The starting design was a 65-residue minibinder against the hydrogenase maturation factor HypA from a Bacteroidota bacterium.

Target sequence: MYLILHLKQQHMHELSIAINIVEIVEDHAGGPDGSAVTEVELDIGQNSGVVLEALQFALEEAVKSSVMAAARIKINDIPAICKCLSCAHEFVPEDIITPCPKCGHLYSDNIQGGEMKIKAIRF

Starting binder: LPKVYERGDFKFIIDGNEVLVFERRNGRWVFIDEERLSRPFRSEEEKRAFVEIAYRYYRRLLAAQ

Folding the sequences together gives this model.
């Protein structure tokens, strides 16, 4: 019996993400007359928990023997932006907790950088 | 039922949609990762295809460290 120790922060599994992307593209590729997929464009936010280098490795392996095998993969690295809950100032977070540079308030909303989505599938 | 797959210096234990990943270090299996797929594997063929993908991925990932 294996005991799995939970990390305090959510760990994103880039291999599982890559396989899920391929499945989604294959599900949608059935609509356009079986045309070959030429490009898949992804939006990956800096606050998504995804390590881009690991995702690239995972995609390179996962696309083999799929409709994406010859496709170009374009990854858009989306910057993280927070909005202060006190003064509504928008800023780039430097750490897990970044005080608002305008007023010092400790809590903010992430308004950009959580993206993990397929932006486009080109045929 | 969970099934064990060995490929090179890696071992994968697959149960439904969950995979435990181990690397052989100094003659011992060391747990290094857990994968959770969007759905359970549907066949033995699908599991073997995953294991080959995962093997190539983990080799590259660990070599890059």
């Amino acid at each position: 019996m294996y005991l799995i120790l939970h990390l305090k922060q959510q760990h994103m599994h880039e291999l599982s993400i890559a396989i899920n992307i391929v499945e989604i593209v294959e599900d949608h590729a059935g609509g356009p007359d079986g045309s070959a997929v030429t490009e898949v464009e992804l939006d990956i936010g800096q606050n998504s928990g995804v390590v881009l280098e690991a995702l690239q490795f995972a995609l390179e392996e996962a696309v083999k023997s799929s409709v994406m095998a010859a496709a170009r993969i374009k990854i858009n690295d989306i910057p993280a932006i927070c909005k202060c809950l006190s003064c509504a100032h928008e800023f780039v977070p430097e750490d897990i907790i970044t005080p608002c540079p305008k007023c010092g308030h400790l809590y903010s909303d992430n308004i950009q950088g959580g993206e993990m989505k397929i932006k486009a599938i080109r045929f | 039922l969970p099934k064990v797959y060995e490929r090179g210096d890696f071992k994968f234990i697959i149960d439904g949609n969950e995979v435990l990943v181990f690397e052989r270090r100094n003659g011992r299996w060391v747990f290094i990762d857990e994968e959770r797929l969007s759905r359970p594997f549907r066949s033995e063929e699908e599991k073997r295809a995953f294991v080959e993908i995962a093997y190539r991925y983990y080799r590259r990932l660990l070599a890059a460290q």

All structures and binding outcomes here were computed, and none was measured. Target residues are labelled as such, and all others are the binder's.

The binder's fourth strand, D33 to R36, hydrogen-bonded to target H13 and S16, and R39 in the following loop formed a salt bridge with target E23. Along the binder's helix, F50, I53, Y57, L61 and A64 covered a largely nonpolar surface made of target L15, I19, A54, F57, A58 and A62. At its edge, R60 paired with target E60 and E61.

## Variant 1

With the loop mutations L37->M and S38->A, the binder outperformed the starting design in silico. L37 had rested against target S16, while M37 also reached target I19, plausibly because methionine is longer and more flexible. A38 grazed target N20, as the serine had. Their effects were not separated, and both entered the working design.

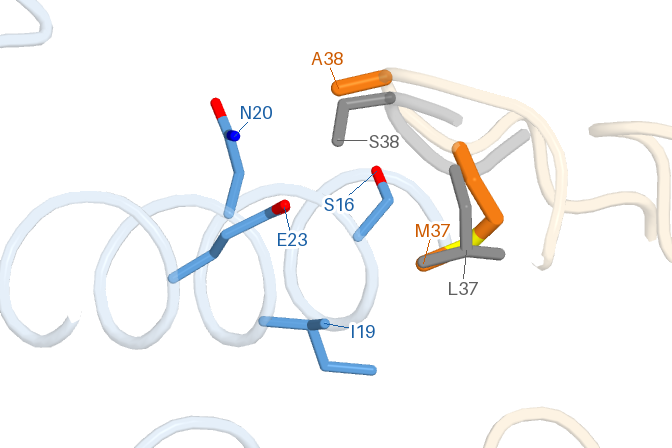
L37->M and S38->A beside target S16, I19, N20 and E23, with old side chains gray, new ones orange and target residues blue. Here and below, any dashes link polar atoms that lie close in one sampled model; the text counts only contacts that most of the models share.

## Variant 2

The helix mutations I53->F and A54->I ranked far worse than the working design. I53 had lain against target E61 and A62, and A54 had just reached target L15. The variant could not be placed reliably, which may mean this face lacked room for the added bulk.

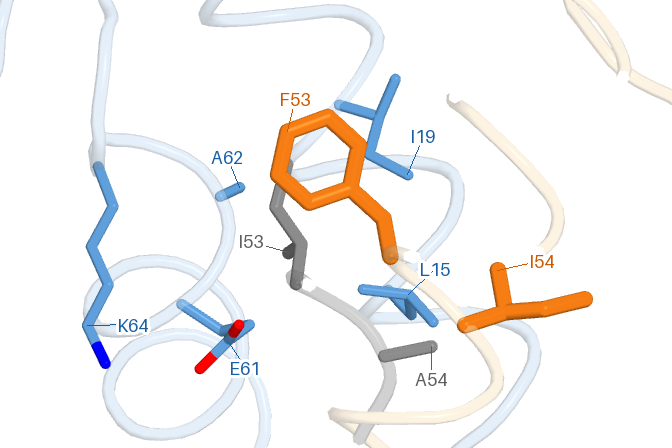
I53->F and A54->I near target L15, I19, E61 and A62.

## Variant 3

Predicted affinity was much lower with Y57->R and Y58->H in the helix. Y57 had nestled among target L15, F57 and A58, with Y58 skimming target L15. No dependable pose emerged, but a charged arginine would probably suit that nonpolar patch poorly.

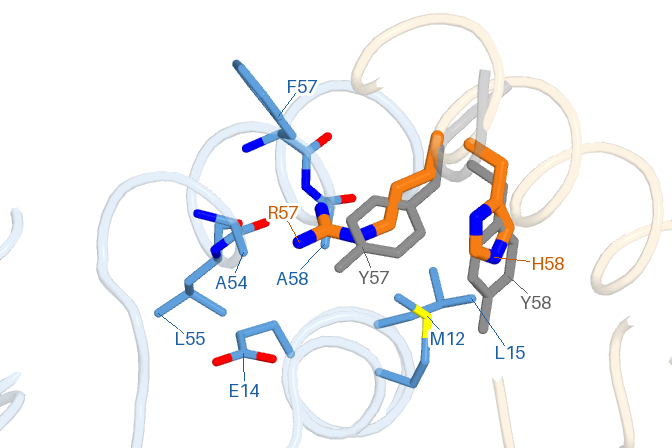
Y57->R and Y58->H, laid onto the earlier pose, near target L15, F57 and A58.

## Variant 4

D33->N in the fourth strand and Y57->A in the helix scored far below the working design. D33 had contacted target M12, and Y57 had covered target L15, F57 and A58. The new arrangement was uncertain. Losing the aromatic ring is a likely cause, though it was not tested alone.

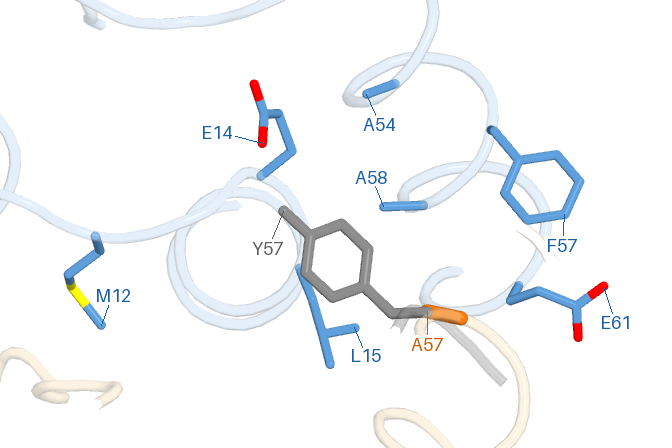
Y57->A facing target L15, F57 and A58.

## Variant 5

The modelled interaction got stronger with E35->G in the fourth strand and R60->K in the helix. E35 had leaned on target L15, whereas glycine only brushed target M12. K60 preserved the arginine's packing on target F57 and its salt bridges to target E60 and E61. Elsewhere, V19 and F50 gained contact with target M12, and D33 hydrogen-bonded to the backbone of target H11. Removing the glutamate may have let that target loop settle closer. Both mutations were kept.

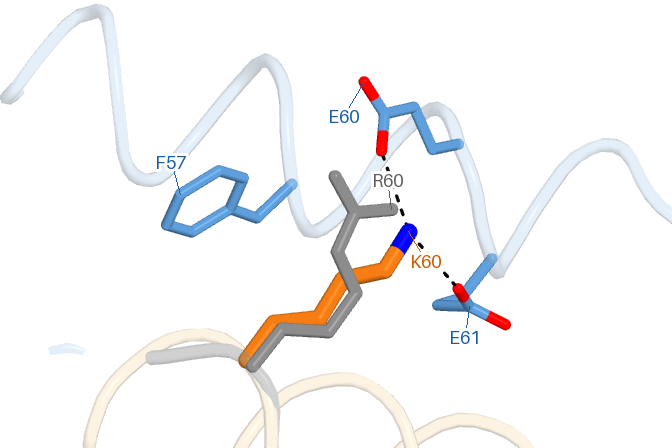
R60->K with target F57, E60 and E61, the old binder laid onto the new pose.

## Variant 6

Pairing D33->T in the strand with A64->V near the helix end gave a far worse rank and no trustworthy pose. D33 had hydrogen-bonded to the backbone of target H11 and M12, and A64 had sat against target F57. Threonine might not reproduce those bonds, or valine might crowd the ring.

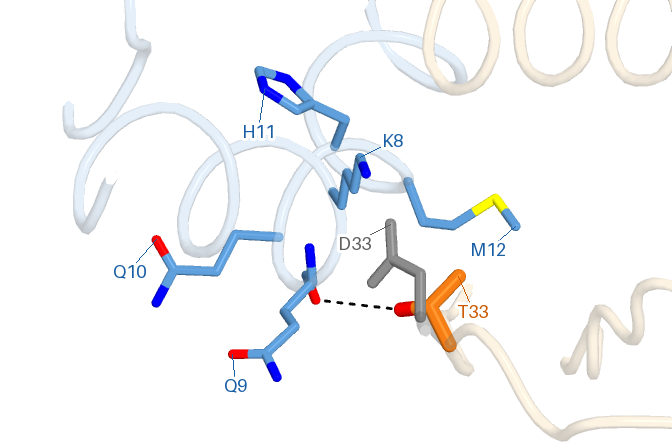
D33->T beside target Q10, H11 and M12.

## Variant 7

A variant carrying D33->E in the strand and F50->L in the helix greatly underperformed in silico. Its placement was unresolved. A longer acid could have misaligned the bonds from D33 to the backbone of target H11 and M12, while leucine offered less surface than F50 had presented to target M12, L15 and I19.

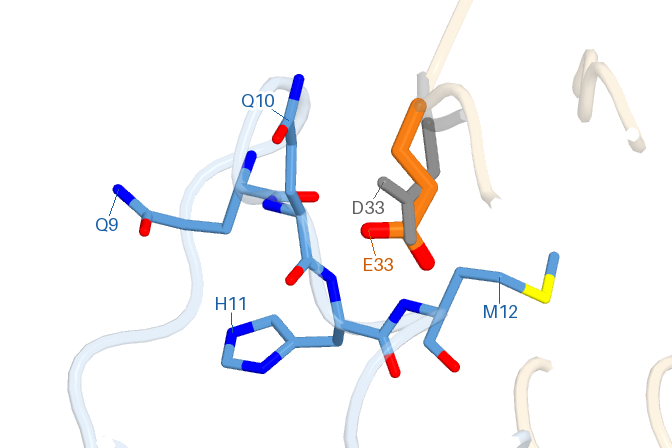
D33->E, laid onto the earlier pose, beside target Q10, H11 and M12.

## Variant 8

I32->M in the strand and A64->S in the helix left predicted affinity about the same. Position 32 traded glancing contact with target L7 and Q9 for an equally faint one with target K8. Serine lay against target F57 as alanine had, suggesting that a small polar residue was tolerated there. The working design stayed unchanged.

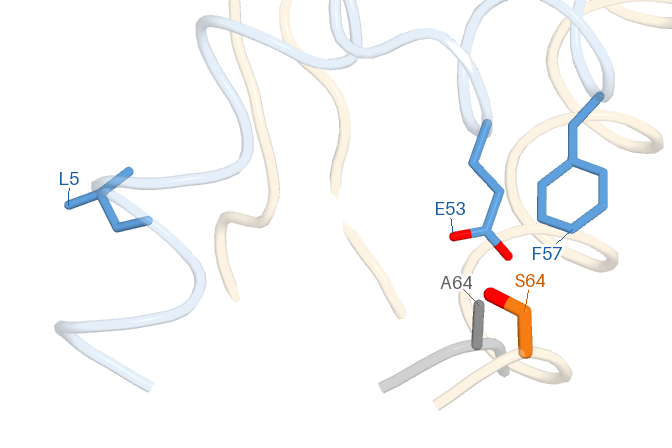
A64->S near target L5, E53 and F57.

## Variant 9

The strand mutations E34->N and R36->K, together with L61->D in the helix, scored far below the working design. E34 had made only light contact, R36 had a backbone hydrogen bond to target S16, and L61 had packed against target H11, A54 and F57. No reliable complex was predicted. Burying a carboxylate in the leucine's place would probably be costly.

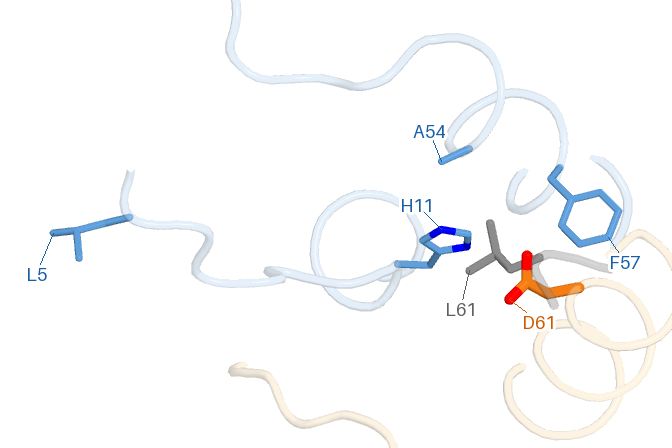
L61->D among target H11, A54 and F57.

## Variant 10

With Y57->L in the helix and Q65->I at the C-terminus, the modelled interaction became much weaker. Q65 had no lasting target contact, but Y57 had packed among target L15, F57 and A58 and hydrogen-bonded to the backbone of target H11. Although the new pose was unclear, losing the ring and hydroxyl seems the likelier cause.

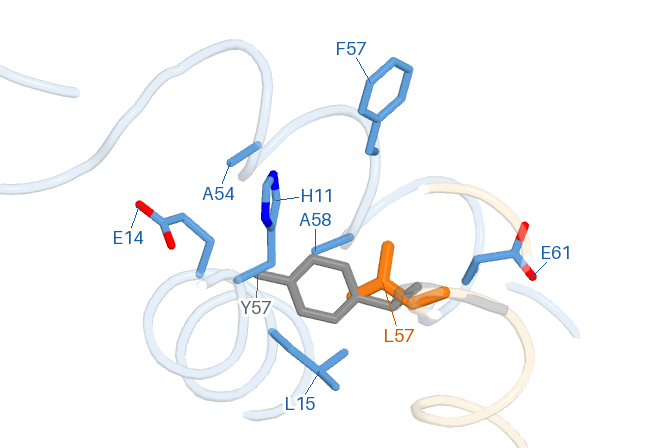
Y57->L among target H11, L15, F57 and A58.

## Variant 11

R24->L in the third strand, G35->D in the fourth and E45->A in the helix together raised predicted affinity. Where glycine had hardly reached the target, D35 hydrogen-bonded to the backbone of target H13 and S16 and to the side chain of target S16. A short carboxylate suits this site at the start of a target helix, where backbone amides tend to be free.

The pose shifted. E34 gained a backbone hydrogen bond to target H13, R36 met target H11, and A38 met target M12, while V19 left target M12 and D33 lost its bonds to the target backbone. Positions 24 and 45 had no stable target contact before or after, so D35 is the likeliest contributor, though it was not isolated. All three mutations joined the working design.

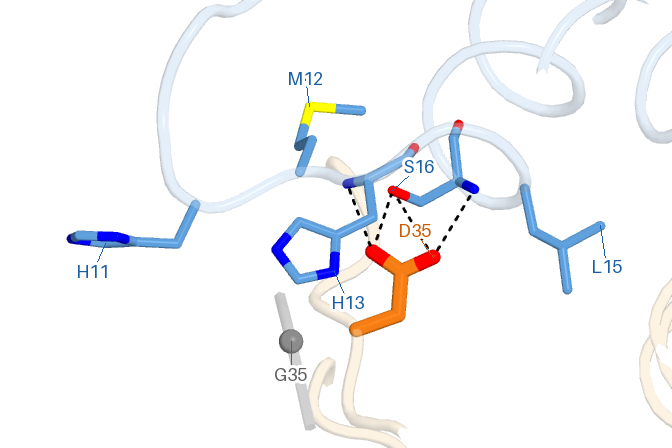
G35->D beside target M12, H13, L15 and S16.

## Variant 12

M37->T in the loop, with Y58->T and L61->F in the helix, ranked far worse. M37 had spanned target S16 and I19, Y58 had grazed target L15, and L61 had rested on target A54. With no credible pose, lost reach at 37 and crowding at 61 both remained possible explanations.

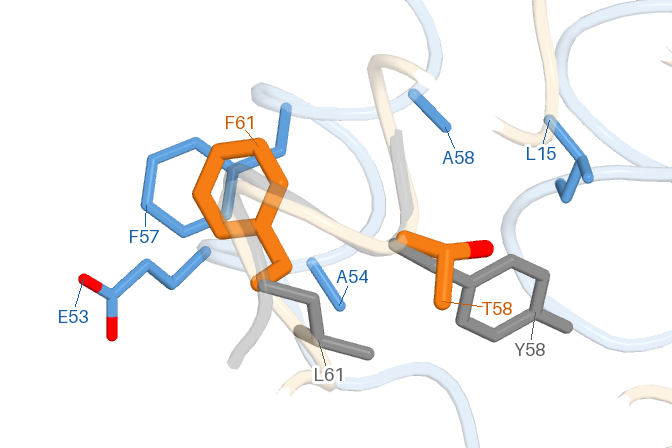
L61->F and Y58->T, laid onto the earlier pose, near target L15, A54 and F57.

## Variant 13

Predicted affinity fell sharply with D33->K and E34->R in the strand and L61->H in the helix. D33 had brushed target H13, E34 had a backbone hydrogen bond to it, and L61 had contacted target A54. The binding mode became uncertain, perhaps because of the reversed strand charges or the more polar side chain at 61.

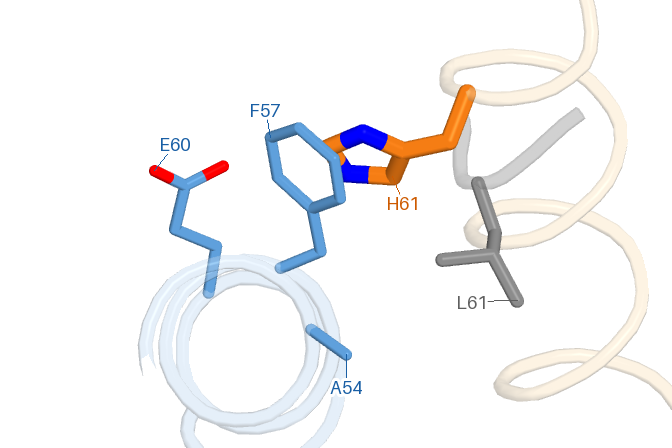
L61->H, laid onto the earlier pose, near target A54, F57 and E60.

## Variant 14

R36->L in the strand and F50->M in the helix underperformed in silico by a wide margin. R36 had lain along target H11, and F50 had covered target L15 and I19. No convincing pose was found. Flexible methionine may replace a flat ring poorly, but losing the arginine could also have mattered.

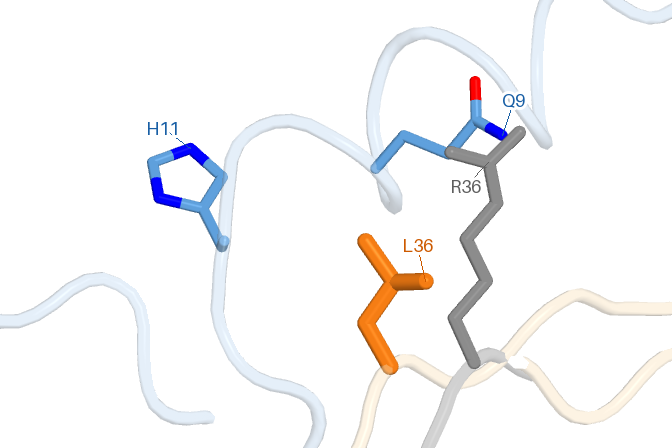
R36->L beside target Q9 and H11.

## Variant 15

The neighbouring strand mutations D35->I and R36->S scored far below the working design. I35 still touched target H13 but lost the aspartate's hydrogen bonds. S36 retained the backbone bond to target S16 while giving up target H11, and E34 lost its backbone bond to target H13. New contacts from D33 and Y57 to target H13 apparently could not make up for the disrupted polar network.

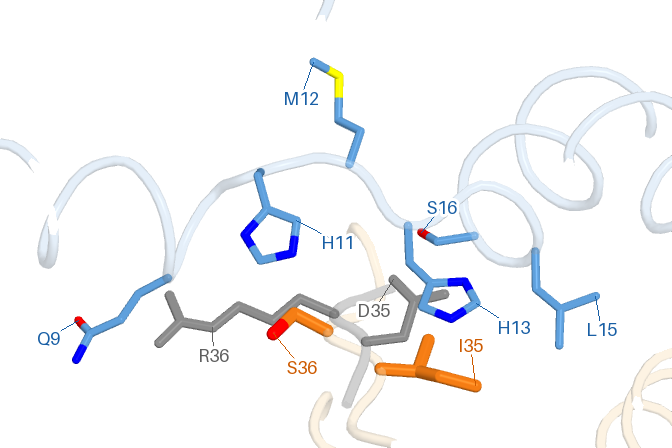
D35->I and R36->S near target H11, H13 and S16.

## Variant 16

R39->K in the loop, with F50->L and I53->M in the helix, ranked worse. K39 lost the salt bridge to target E23, and L50 only skimmed target L15 and I19. M53 reached those residues while staying on target E61 and A62. The pose shifted, restoring the bonds from D33 to the target backbone but breaking those from E34 and D35 to target H13. The losses seem to have outweighed the added packing.

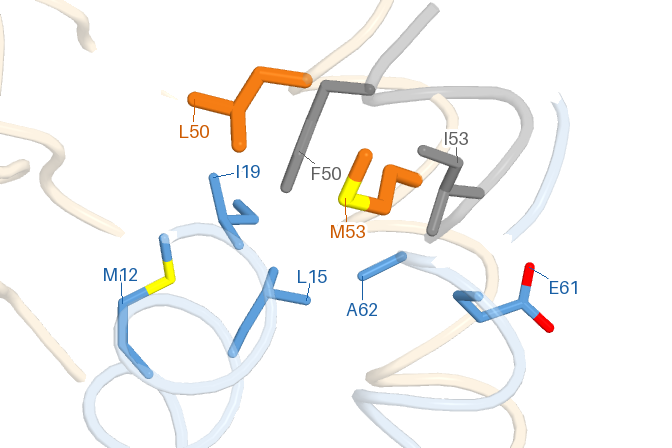
I53->M and F50->L among target L15, I19, E61 and A62.

## Variant 17

The modelled interaction weakened greatly with R36->T in the strand and R56->I and Y57->N in the helix. R36 had engaged target H11 and S16, and R56 had packed on target E61, close to the like-charged target K64. The complex was poorly defined. Any relief of that repulsion may have been outweighed by taking the Y57 ring away from target L15, F57 and A58.

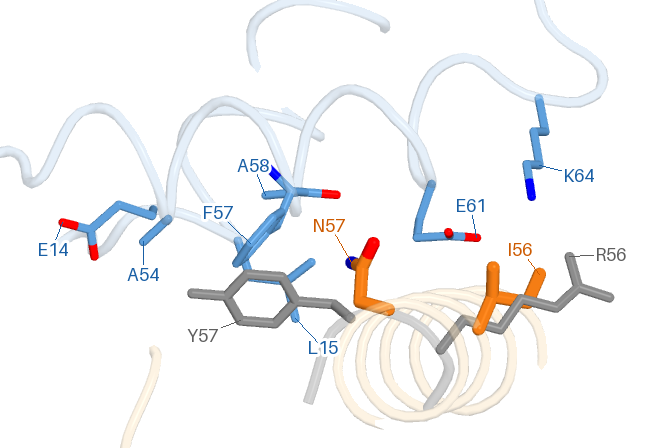
Y57->N and R56->I, laid onto the earlier pose, near target L15, F57, E61 and K64.

## Variant 18

E34->Y in the strand and A54->K in the helix gave much lower predicted affinity. E34 had made a backbone bond to target H13, which tyrosine could in principle keep, and A54 had sat at the edge of target L15. A long, charged lysine may not fit there, although no firm pose was available to show it.

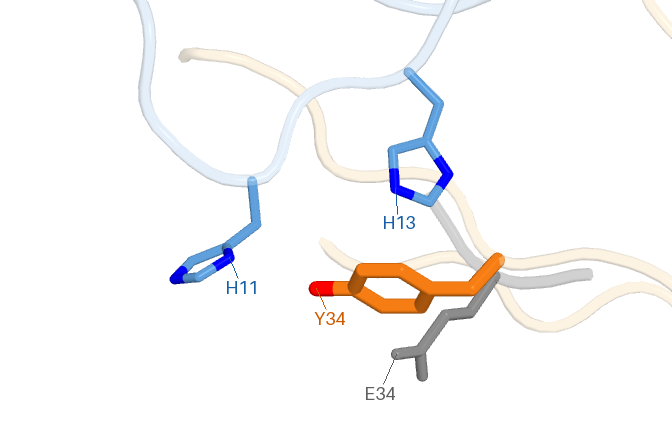
E34->Y, laid onto the earlier pose, beside target H11 and H13.

## Variant 19

Combining R36->N in the strand with I53->Y in the helix ranked far worse and left the pose in doubt. Asparagine might fall short of target H11, which R36 had reached. Tyrosine, like phenylalanine earlier, may have been too large for the space I53 filled against target E61 and A62.

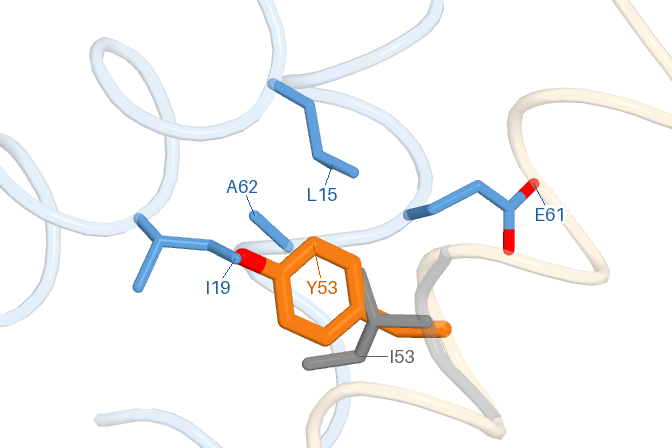
I53->Y near target L15, I19, E61 and A62.

## The final design

Variant 11 was the best overall, carrying R24->L, E35->D (by way of glycine), L37->M, S38->A, E45->A and R60->K. It ranked far better than the starting design, and its interface was predicted with confidence.

Final binder: LPKVYERGDFKFIIDGNEVLVFELRNGRWVFIDEDRMARPFRSEAEKRAFVEIAYRYYRKLLAAQ

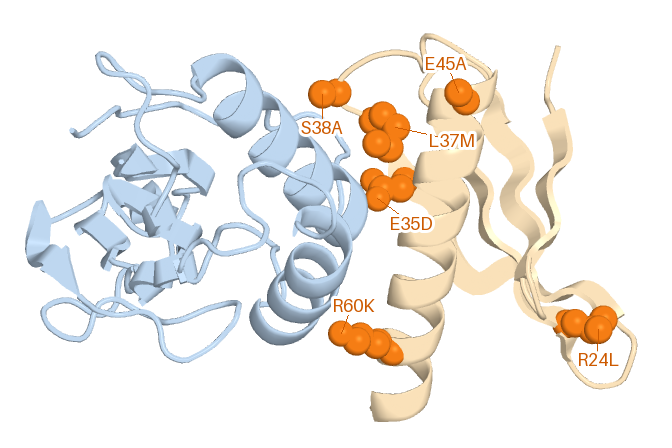
The final complex, with the target pale blue, the binder pale orange and side chains that differ from the start as orange spheres.

## What this target wants

The predictions favor a polar strand beside a largely nonpolar helix face. In the strand, they favor backbone hydrogen bonds from positions 34 and 36 to target H13 and S16, with a short acceptor, aspartate, at 35. In the loop, they favor a long nonpolar residue at 37 reaching target I19, alanine at 38 against target M12 and N20, and arginines at 39 and 42 pairing with target E23.

On the helix, the favored pattern is phenylalanine at 50 over target L15 and I19, tyrosine at 57 among target L15, F57 and A58, and medium aliphatic side chains at 53 and 61. Small residues appear to suit 54 and 64, and a positive charge at 60 complements target E60 and E61.

The predictions argue against replacing the rings at 50 and 57, adding bulk at 53 or 54, putting an aromatic or charged residue at 61, or placing a branched hydrophobe at 35. Every variant that altered D33 or R36 also ranked far worse. Because mutations always came in groups, each of these single-position preferences remains an inference.